Engineer: What surface of the target does this nanobody cover?

Analyst: The target is YukD, a type VII secretion system protein from Paenibacillus. The nanobody lies across an exposed strand edge and a neighboring helix, mainly using CDR3, with CDR2 near the target's N-terminus. All structures and outcomes here are model predictions, and real binding may differ.

Engineer: The target sequence is: MNYTVVTVIAMPSGKEFDLELPSDLPLQQLSPALLASVGDEIPEEAEPALRLSVSEYGLSWSDIDPGLTLQEAGVVDGMFMRVERV

The starting nanobody, our initial template, is: QVQLQESGGGLVQAGGSLRLSCAASGRTLSNYAIGWFRQAPGKEREFVATVIWSIGRIVYADFVKGRFTLSRDNAKNMVYLQMNSLKPEDTAVYYCGASYGVIIVRHAELYDYWGQGTQVTVSS

The two are predicted to dock like this:
Amino acid sequence: MNYTVVTVIAMPSGKEFDLELPSDLPLQQLSPALLASVGDEIPEEAEPALRLSVSEYGLSWSDIDPGLTLQEAGVVDGMFMRVERV
Amino acid sequence: QVQLQESGGGLVQAGGSLRLSCAASGRTLSNYAIGWFRQAPGKEREFVATVIWSIGRIVYADFVKGRFTLSRDNAKNMVYLQMNSLKPEDTAVYYCGASYGVIIVRHAELYDYWGQGTQVTVSS
């Protein structure tokens, strides 16, 4: 299992965390762990609904298909990802 | 729902060794990372090491890599921290914590469950 270092921004609070995320799992499989980490709750749902977007420099954001892996989405170390419960 | 209990702390001379244990019970550990943190008086909890239970991936803080070794026993739901070449600056209360999922988390505030802690005192 490969990992990528990403600055994760919890929305709407805007709190930032440097996290190491699996880069070869579909993002929807990470949803419960992401919610637990940045959403401050233990998930009861198998795949809670999250809006995910990424940015290389924190200025321009692109939504990610949750069916993709970080590797498939071209996310590399040091990029930013916003996580918002929908 | 995850219960954690540390043991193995004590008083040891500089250069000595201790082995800490974290007994976990409750929910299936395969959904968790189990990590060690430490806290000296007046300081925040500091990351030491963590293991992603489902895959066995272990990550260490830079300052302890090479002196401490994390291991686990799947059958006993135990995590061990072997601490060698101990220094007075390693004096702290050591806590084990659990974080949900397969994300490597070094931030104590993102861990959901904690043990009561075990005191490690290293004399010069």

Numbering is sequential along each chain, with no antibody scheme. What happens with binder mutations Ile52 to Leu and Glu109 to Asp? Ile52 in CDR2 grazes target Tyr3, while Glu109 in CDR3 forms a salt bridge with target Lys15 and rests on Phe17.

Analyst: This mutant is predicted to destabilize the complex greatly, and it has no reliable placement. Asp keeps the charge but may be too short to reach Lys15, though Leu could also contribute.

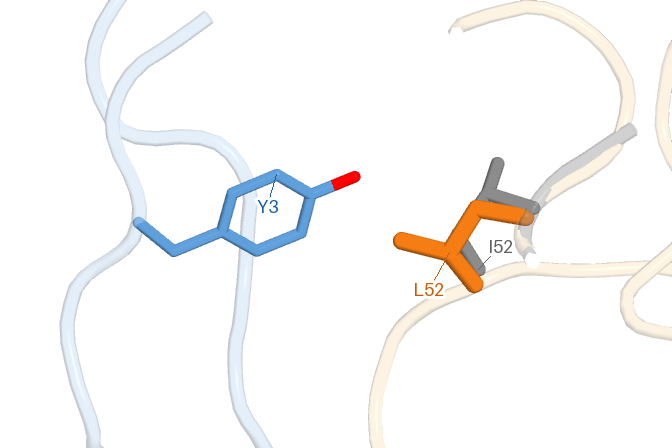
Ile52 to Leu is overlaid on the template's pose near target Tyr3, with old side chains gray, new ones orange and target residues blue. Here and below, any dashes link polar atoms that lie close in one sampled model; a bond that most other predictions lack is treated as absent in the text.

Engineer: What about Tyr100 to Phe with Arg106 to Phe, both in CDR3? Tyr100 lies against target Pro32, Ala33, Ala36 and Pro43, and Arg106 pairs with target Glu20.

Analyst: Strong destabilization is predicted, leaving the binding mode uncertain. Phe cannot form the salt bridge, a plausible cost, but Tyr100 loses its hydroxyl at the same time.

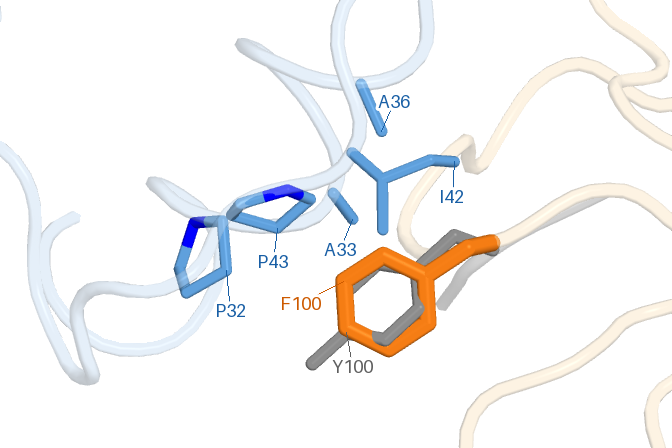
Tyr100 to Phe is overlaid on the template's pose beside target Pro32, Ala33 and Ala36.

Engineer: Further along CDR3, Leu110 contacts target Phe17 and Ser37, and Asp112 contacts target Ile42. Take Leu110 to Asn and Asp112 to Trp.

Analyst: Together they are predicted to destabilize the complex severely, and no dependable arrangement emerges. Asn may suit the Phe17 ring poorly, and Trp adds considerable bulk.

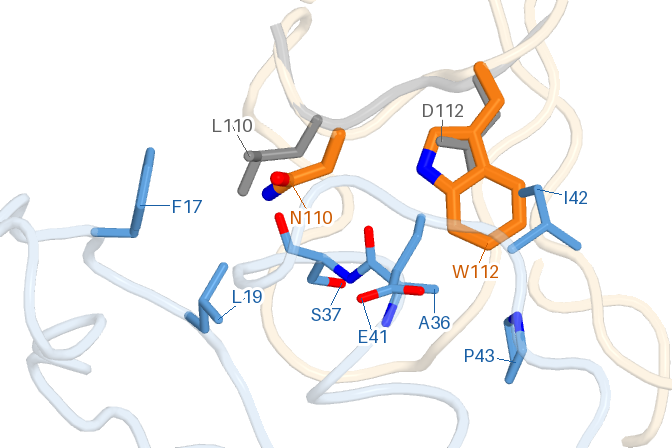
Leu110 to Asn and Asp112 to Trp are overlaid on the template's pose near target Phe17, Ser37 and Ile42.

Engineer: And Ile103 to Phe with Ile104 to Val? In mid-CDR3, Ile103 nestles among target Leu19, Leu21, Ala33 and Leu34. Ile104 touches target Tyr3 and Glu20, forming a backbone-to-backbone hydrogen bond with the latter.

Analyst: The prediction is a much less stable complex with no trustworthy pose. Both residues stay hydrophobic, so the trouble may be shape.

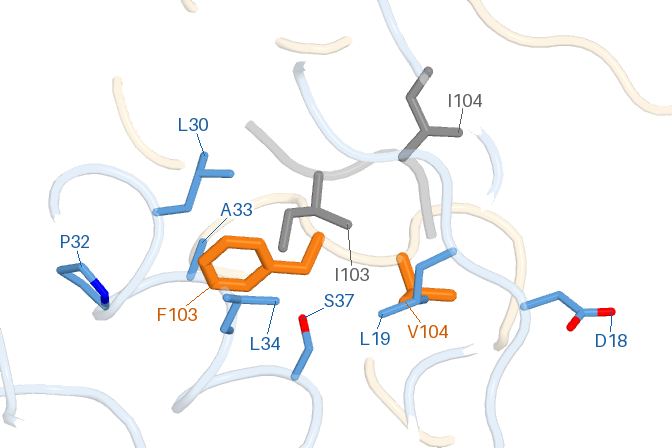
Ile103 to Phe and Ile104 to Val are overlaid on the template's pose near target Leu19, Ala33 and Leu34.

Engineer: How about Ile52 to Thr and Tyr113 to Trp? Ile52 only brushes target Tyr3, as CDR3's Tyr113 does target Ile42.

Analyst: The pair is predicted to destabilize the complex, and its placement is unclear. Such faint original contacts do not explain the result.

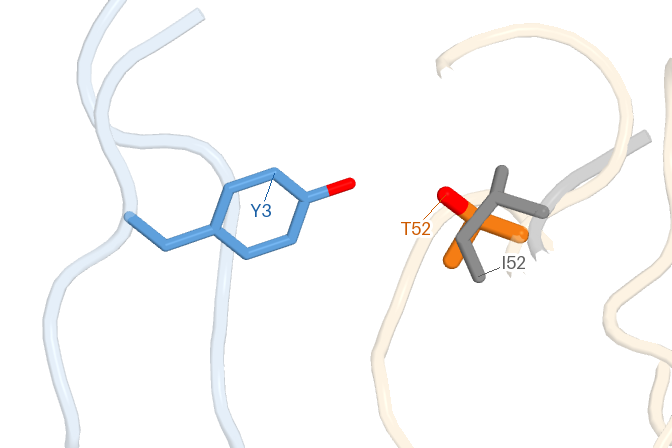
Ile52 to Thr appears beside target Tyr3.

Engineer: In the binder's CDR1, neither Arg27 nor Ala33 consistently touches the target. What do Arg27 to Pro and Ala33 to Gly do?

Analyst: They are predicted to stabilize the complex, so this mutant becomes the template. Neither new residue makes a lasting contact. Pro restricts the backbone and Gly frees it, so an indirect effect on loop shape is possible, but neither can be credited alone.

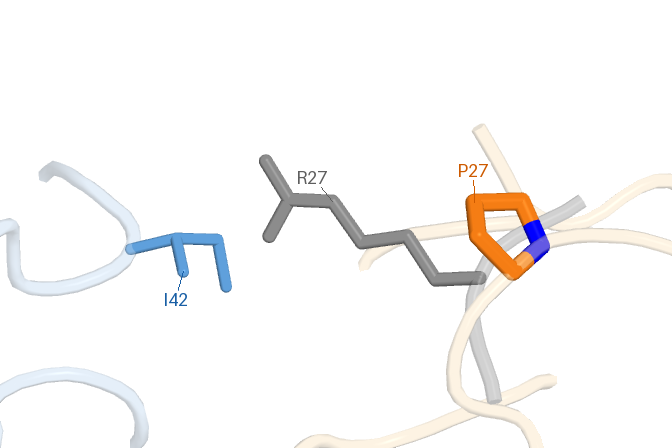
Arg27 to Pro is shown with target Ile42.

Engineer: On that template, consider Ile55 to Val and Arg106 to Leu. Ile55 in CDR2 covers target Met1 and Tyr3, and Arg106 has its salt bridge to target Glu20.

Analyst: A large destabilization is expected, with no credible docking. As with Phe, position 106 loses its charge, which may matter, though the smaller Val could also cover less surface.

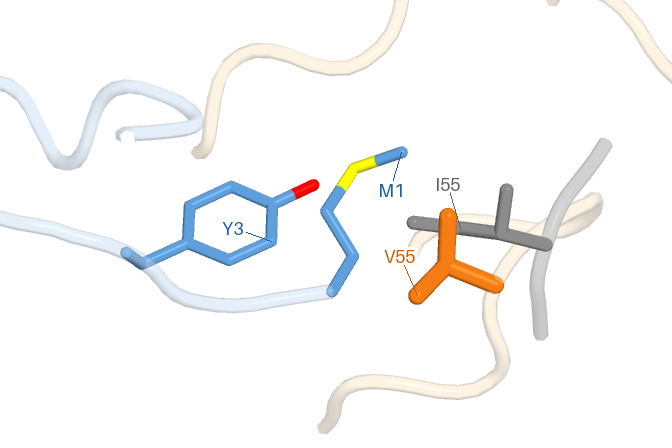
Ile55 to Val sits near target Met1 and Tyr3.

Engineer: What of Val59 to Asn with Ile103 to Phe? Val59 in CDR2 skims target Glu20, and Ile103 occupies the hydrophobic patch between the target's strand and helix.

Analyst: This combination is predicted to destabilize the complex. Asn59 hydrogen-bonds to Glu20, and Phe103 reaches target Leu30 but leaves Leu19. Binder Ile52 and Leu110 gain packing on target Tyr3 and Val38, respectively. However, Arg106 loses its salt bridge, and Tyr100 lets go of target Pro32 and Ile42. The ring may shift the loop, or Asn may compete for Glu20.

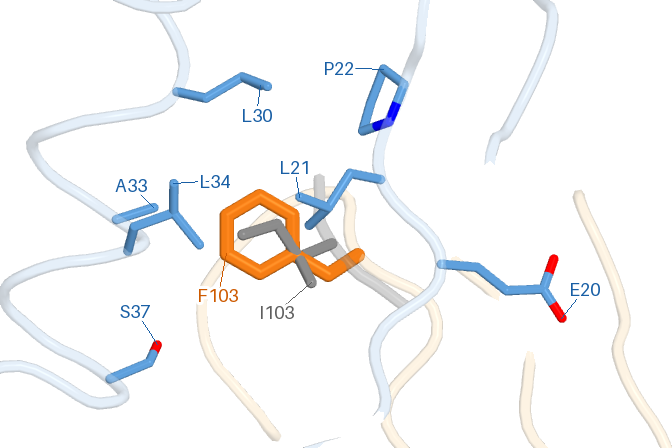
Ile103 to Phe is drawn among target Leu21, Leu30, Ala33 and Leu34.

Engineer: Take Ile104 to Leu and Leu110 to His. Ile104 lies on target Tyr3 and Glu20, and Leu110 on target Phe17 and Ser37.

Analyst: These are predicted to destabilize the complex sharply, and the pose is unresolved. Leu lacks the beta branching that favors an extended backbone, and His is more polar than Leu. Either could be responsible.

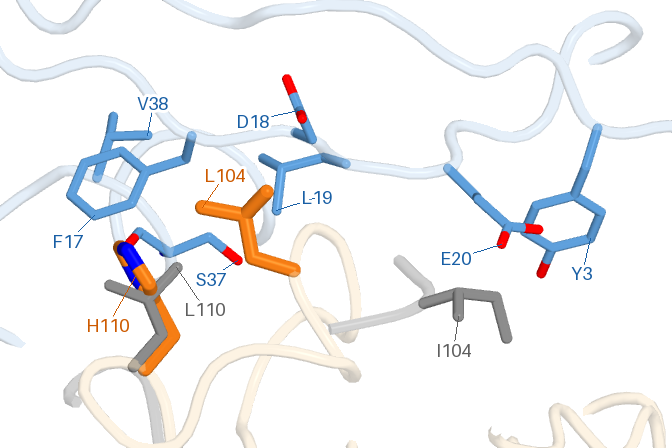
Ile104 to Leu and Leu110 to His are overlaid on the template's pose near target Tyr3, Phe17, Glu20 and Ser37.

Engineer: And Arg57 to Tyr with His107 to Glu? Arg57 in CDR2 leans on target Tyr3. His107 in CDR3 rests on target Phe17 and hydrogen-bonds to the Asp18 backbone.

Analyst: Here the complex is predicted to be destabilized. Tyr57 still meets Tyr3, but Glu107 only grazes Phe17 and Asp18. Replacing a ring with a negative charge near an aspartate is a likely cost.

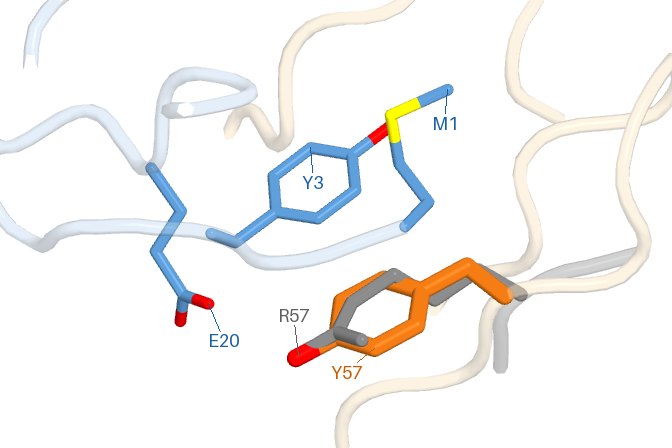
Arg57 to Tyr is shown near target Met1, Tyr3 and Glu20.

Engineer: What about Ile103 to Arg and Leu110 to Pro? The old residues touch the target's leucine-rich patch and its Phe17 and Ser37, respectively.

Analyst: The model predicts heavy destabilization and cannot place the binder reliably. Arg would bring a charge into nonpolar surroundings, and Pro could distort the loop.

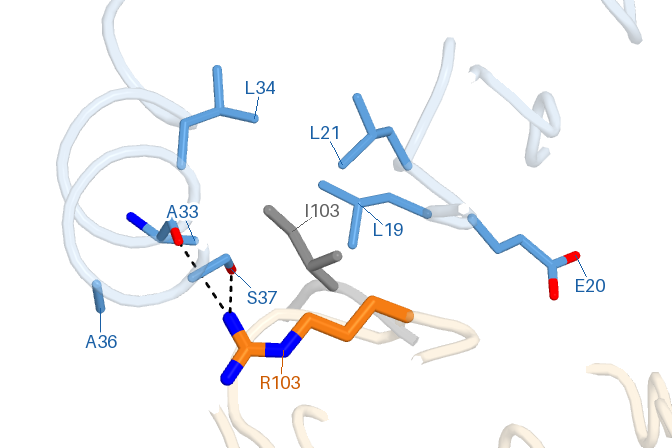
Ile103 to Arg appears among target Leu19, Leu21, Ala33 and Leu34.

Engineer: Val102 in CDR3 touches target Pro22, and its backbone hydrogen-bonds to target Tyr3. How does Val102 to Trp fare alongside Leu110 to Phe, at the contact with target Phe17 and Ser37?

Analyst: That mutant is predicted to destabilize the complex greatly, with no convincing pose. Both rings may be too large. Asn, His, Pro and Phe at 110 all appear in poorly scoring mutants, suggesting a preference for Leu, though each has a companion mutation.

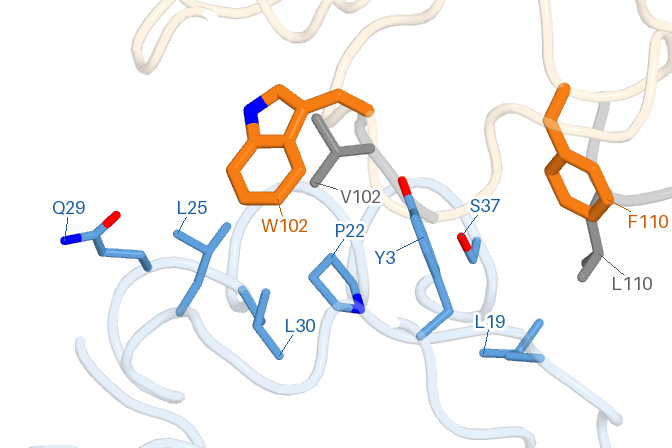
Val102 to Trp and Leu110 to Phe are shown near target Tyr3, Leu19, Pro22 and Ser37.

Engineer: Consider Val105 to Lys and His107 to Tyr. Val105 in CDR3 hardly reaches target Leu19 and Ser37, while His107 meets target Phe17 and the Asp18 backbone.

Analyst: The two are predicted to stabilize the complex, and both carry forward into the template. Lys105 lies against Ser37 and hydrogen-bonds to it. Tyr107 keeps the hydrogen bond and spreads across Phe17, Asp18 and Leu19. Longer reach and a broader ring probably both help, though their shares are unknown.

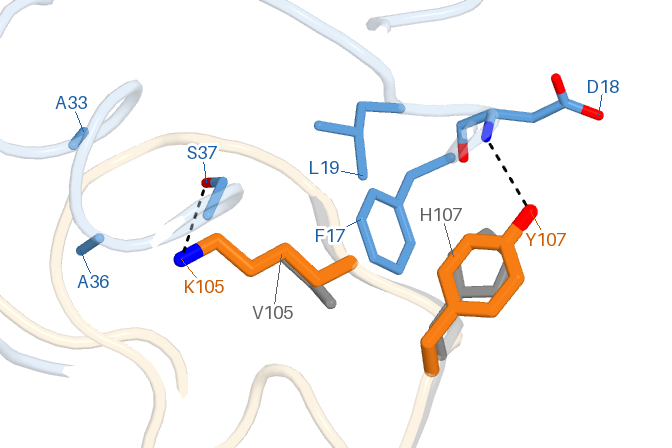
Val105 to Lys and His107 to Tyr are drawn with target Phe17, Asp18, Leu19 and Ser37.

Engineer: What follows from Glu109 to Ile and Tyr113 to Glu? Glu109 pairs with target Lys15 and touches Phe17, while Tyr113 has no consistent contact in this template.

Analyst: Destabilization of the complex is predicted. Ile109 loses the salt bridge and scarcely meets Phe17, Glu113 finds no stable partner, and Tyr107 slips off target Leu19. Taken with the Asp mutant, this suggests position 109 needs both charge and length.

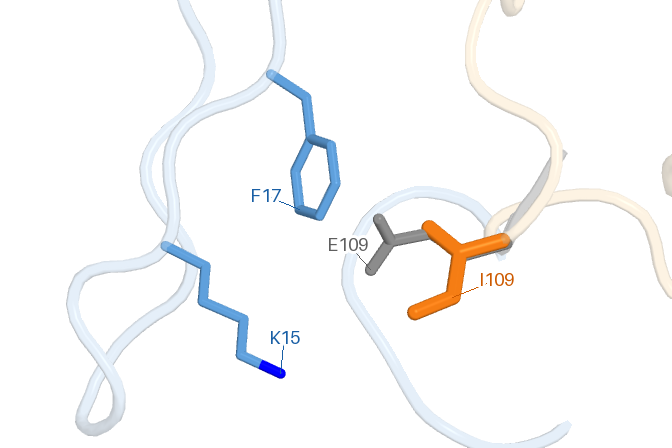
Glu109 to Ile is shown beside target Lys15 and Phe17.

Engineer: And Ile103 to Phe with Asp112 to Met? Ile103 contacts target Leu19, Leu21, Ala33 and Leu34, and Asp112 now just brushes target Ile42.

Analyst: They are predicted to destabilize the complex substantially. Met112 settles on Ile42, and Phe103 adds target Pro22 and Leu30 but again leaves Leu19. Lys105 loses its packing on target Ser37, and Tyr107 its contact with Leu19. The ring seems to fit only at its neighbors' expense.

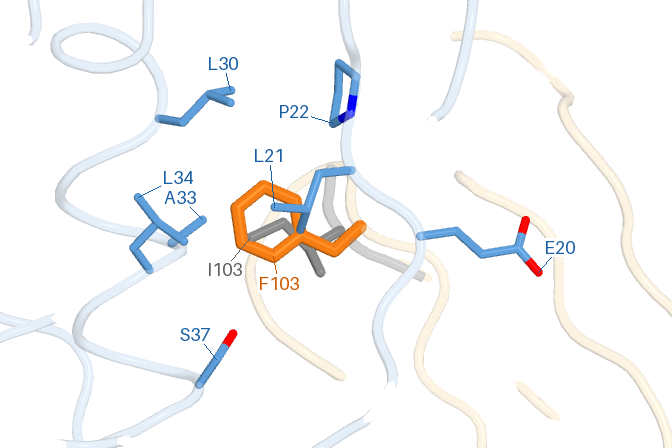
Ile103 to Phe sits among target Leu21, Pro22, Leu30 and Leu34.

Engineer: Arg57 now pairs with target Glu20 as well as touching Tyr3, and Tyr107 spans target Phe17 to Leu19. What about Arg57 to Val and Tyr107 to Arg?

Analyst: The complex is predicted to be far less stable. Val57 touches target Met1 and Tyr3 but has no salt bridge, and Arg107 merely skims Phe17. Tyr100 gains target Pro43, yet Glu109 loses target Lys15 and Phe17, and Leu110 loses Ser37. A ring at 107 may hold this stretch in place.

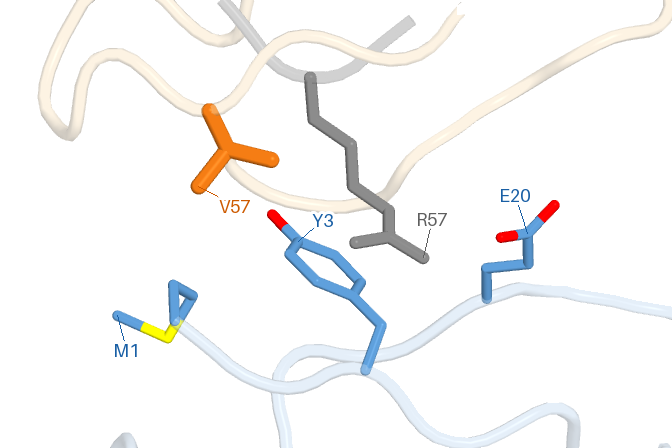
Arg57 to Val appears with target Met1, Tyr3 and Glu20.

Engineer: How about Tyr100 to Arg and Ile104 to Met? Tyr100 covers target Pro32, Ala33, Ala36 and Ile42, and Ile104 lies along target Tyr3 and Glu20.

Analyst: Marked destabilization is predicted, and the binder's position is uncertain. Arg may suit that nonpolar patch poorly, and flexible Met may brace the backbone less well.

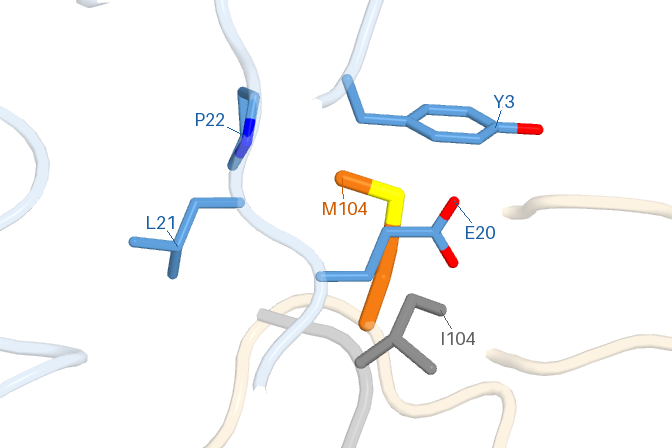
Ile104 to Met is drawn near target Tyr3, Glu20, Leu21 and Pro22.

Engineer: Take Ile104 to Val, at that same contact with target Tyr3 and Glu20, and Tyr107 to Ala, where the ring covers target Phe17 to Leu19.

Analyst: This mutant is predicted to destabilize the complex strongly. Val104 retains the packing and the backbone hydrogen bond, whereas Ala107 has no lasting contact and Glu109 again loses target Lys15 and Phe17. That points toward the missing ring, without clearing Val.

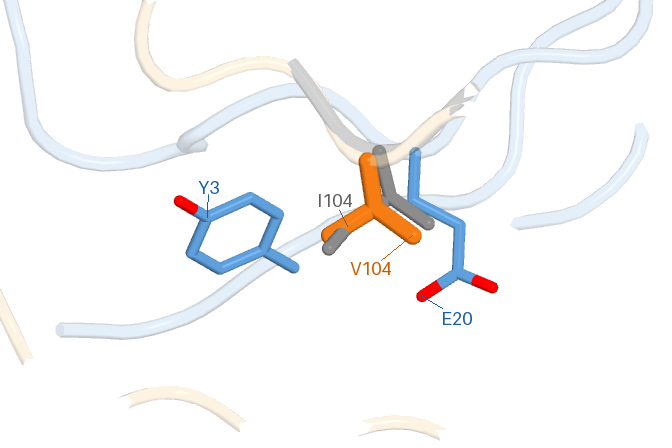
Ile104 to Val is shown against target Tyr3 and Glu20.

Engineer: Which design comes out best overall?

Analyst: The template carrying Arg27 to Pro, Ala33 to Gly, Val105 to Lys and His107 to Tyr. It is predicted to stabilize the complex greatly relative to the start, with moderate confidence in its interface. Its sequence is: QVQLQESGGGLVQAGGSLRLSCAASGPTLSNYGIGWFRQAPGKEREFVATVIWSIGRIVYADFVKGRFTLSRDNAKNMVYLQMNSLKPEDTAVYYCGASYGVIIKRYAELYDYWGQGTQVTVSS

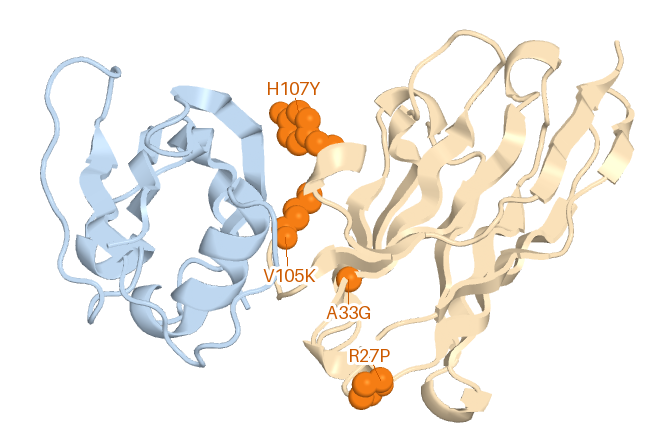
The whole final complex shows the target in pale blue, the binder in pale orange and the side chains that differ from the start as orange spheres.

Engineer: So what does this target want from a binder?

Analyst: The predictions favor a compact hydrophobic core in CDR3: Ile103 among the target's leucines, Val102 and Ile104 making backbone hydrogen bonds to target Tyr3 and Glu20, and Leu110 on target Phe17. Around it, they favor Tyr100 on the helix, a ring like Tyr107 along the strand, Lys105 reaching target Ser37, and Ile55 by the N-terminus. Complementary charges complete the interface, with Arg57 and Arg106 facing target Glu20, and Glu109 facing target Lys15.

They disfavor bulk or charge in the core, removing the ring at 107, and giving up the salt bridges. Because every mutant pairs two mutations, each single-position preference remains an inference.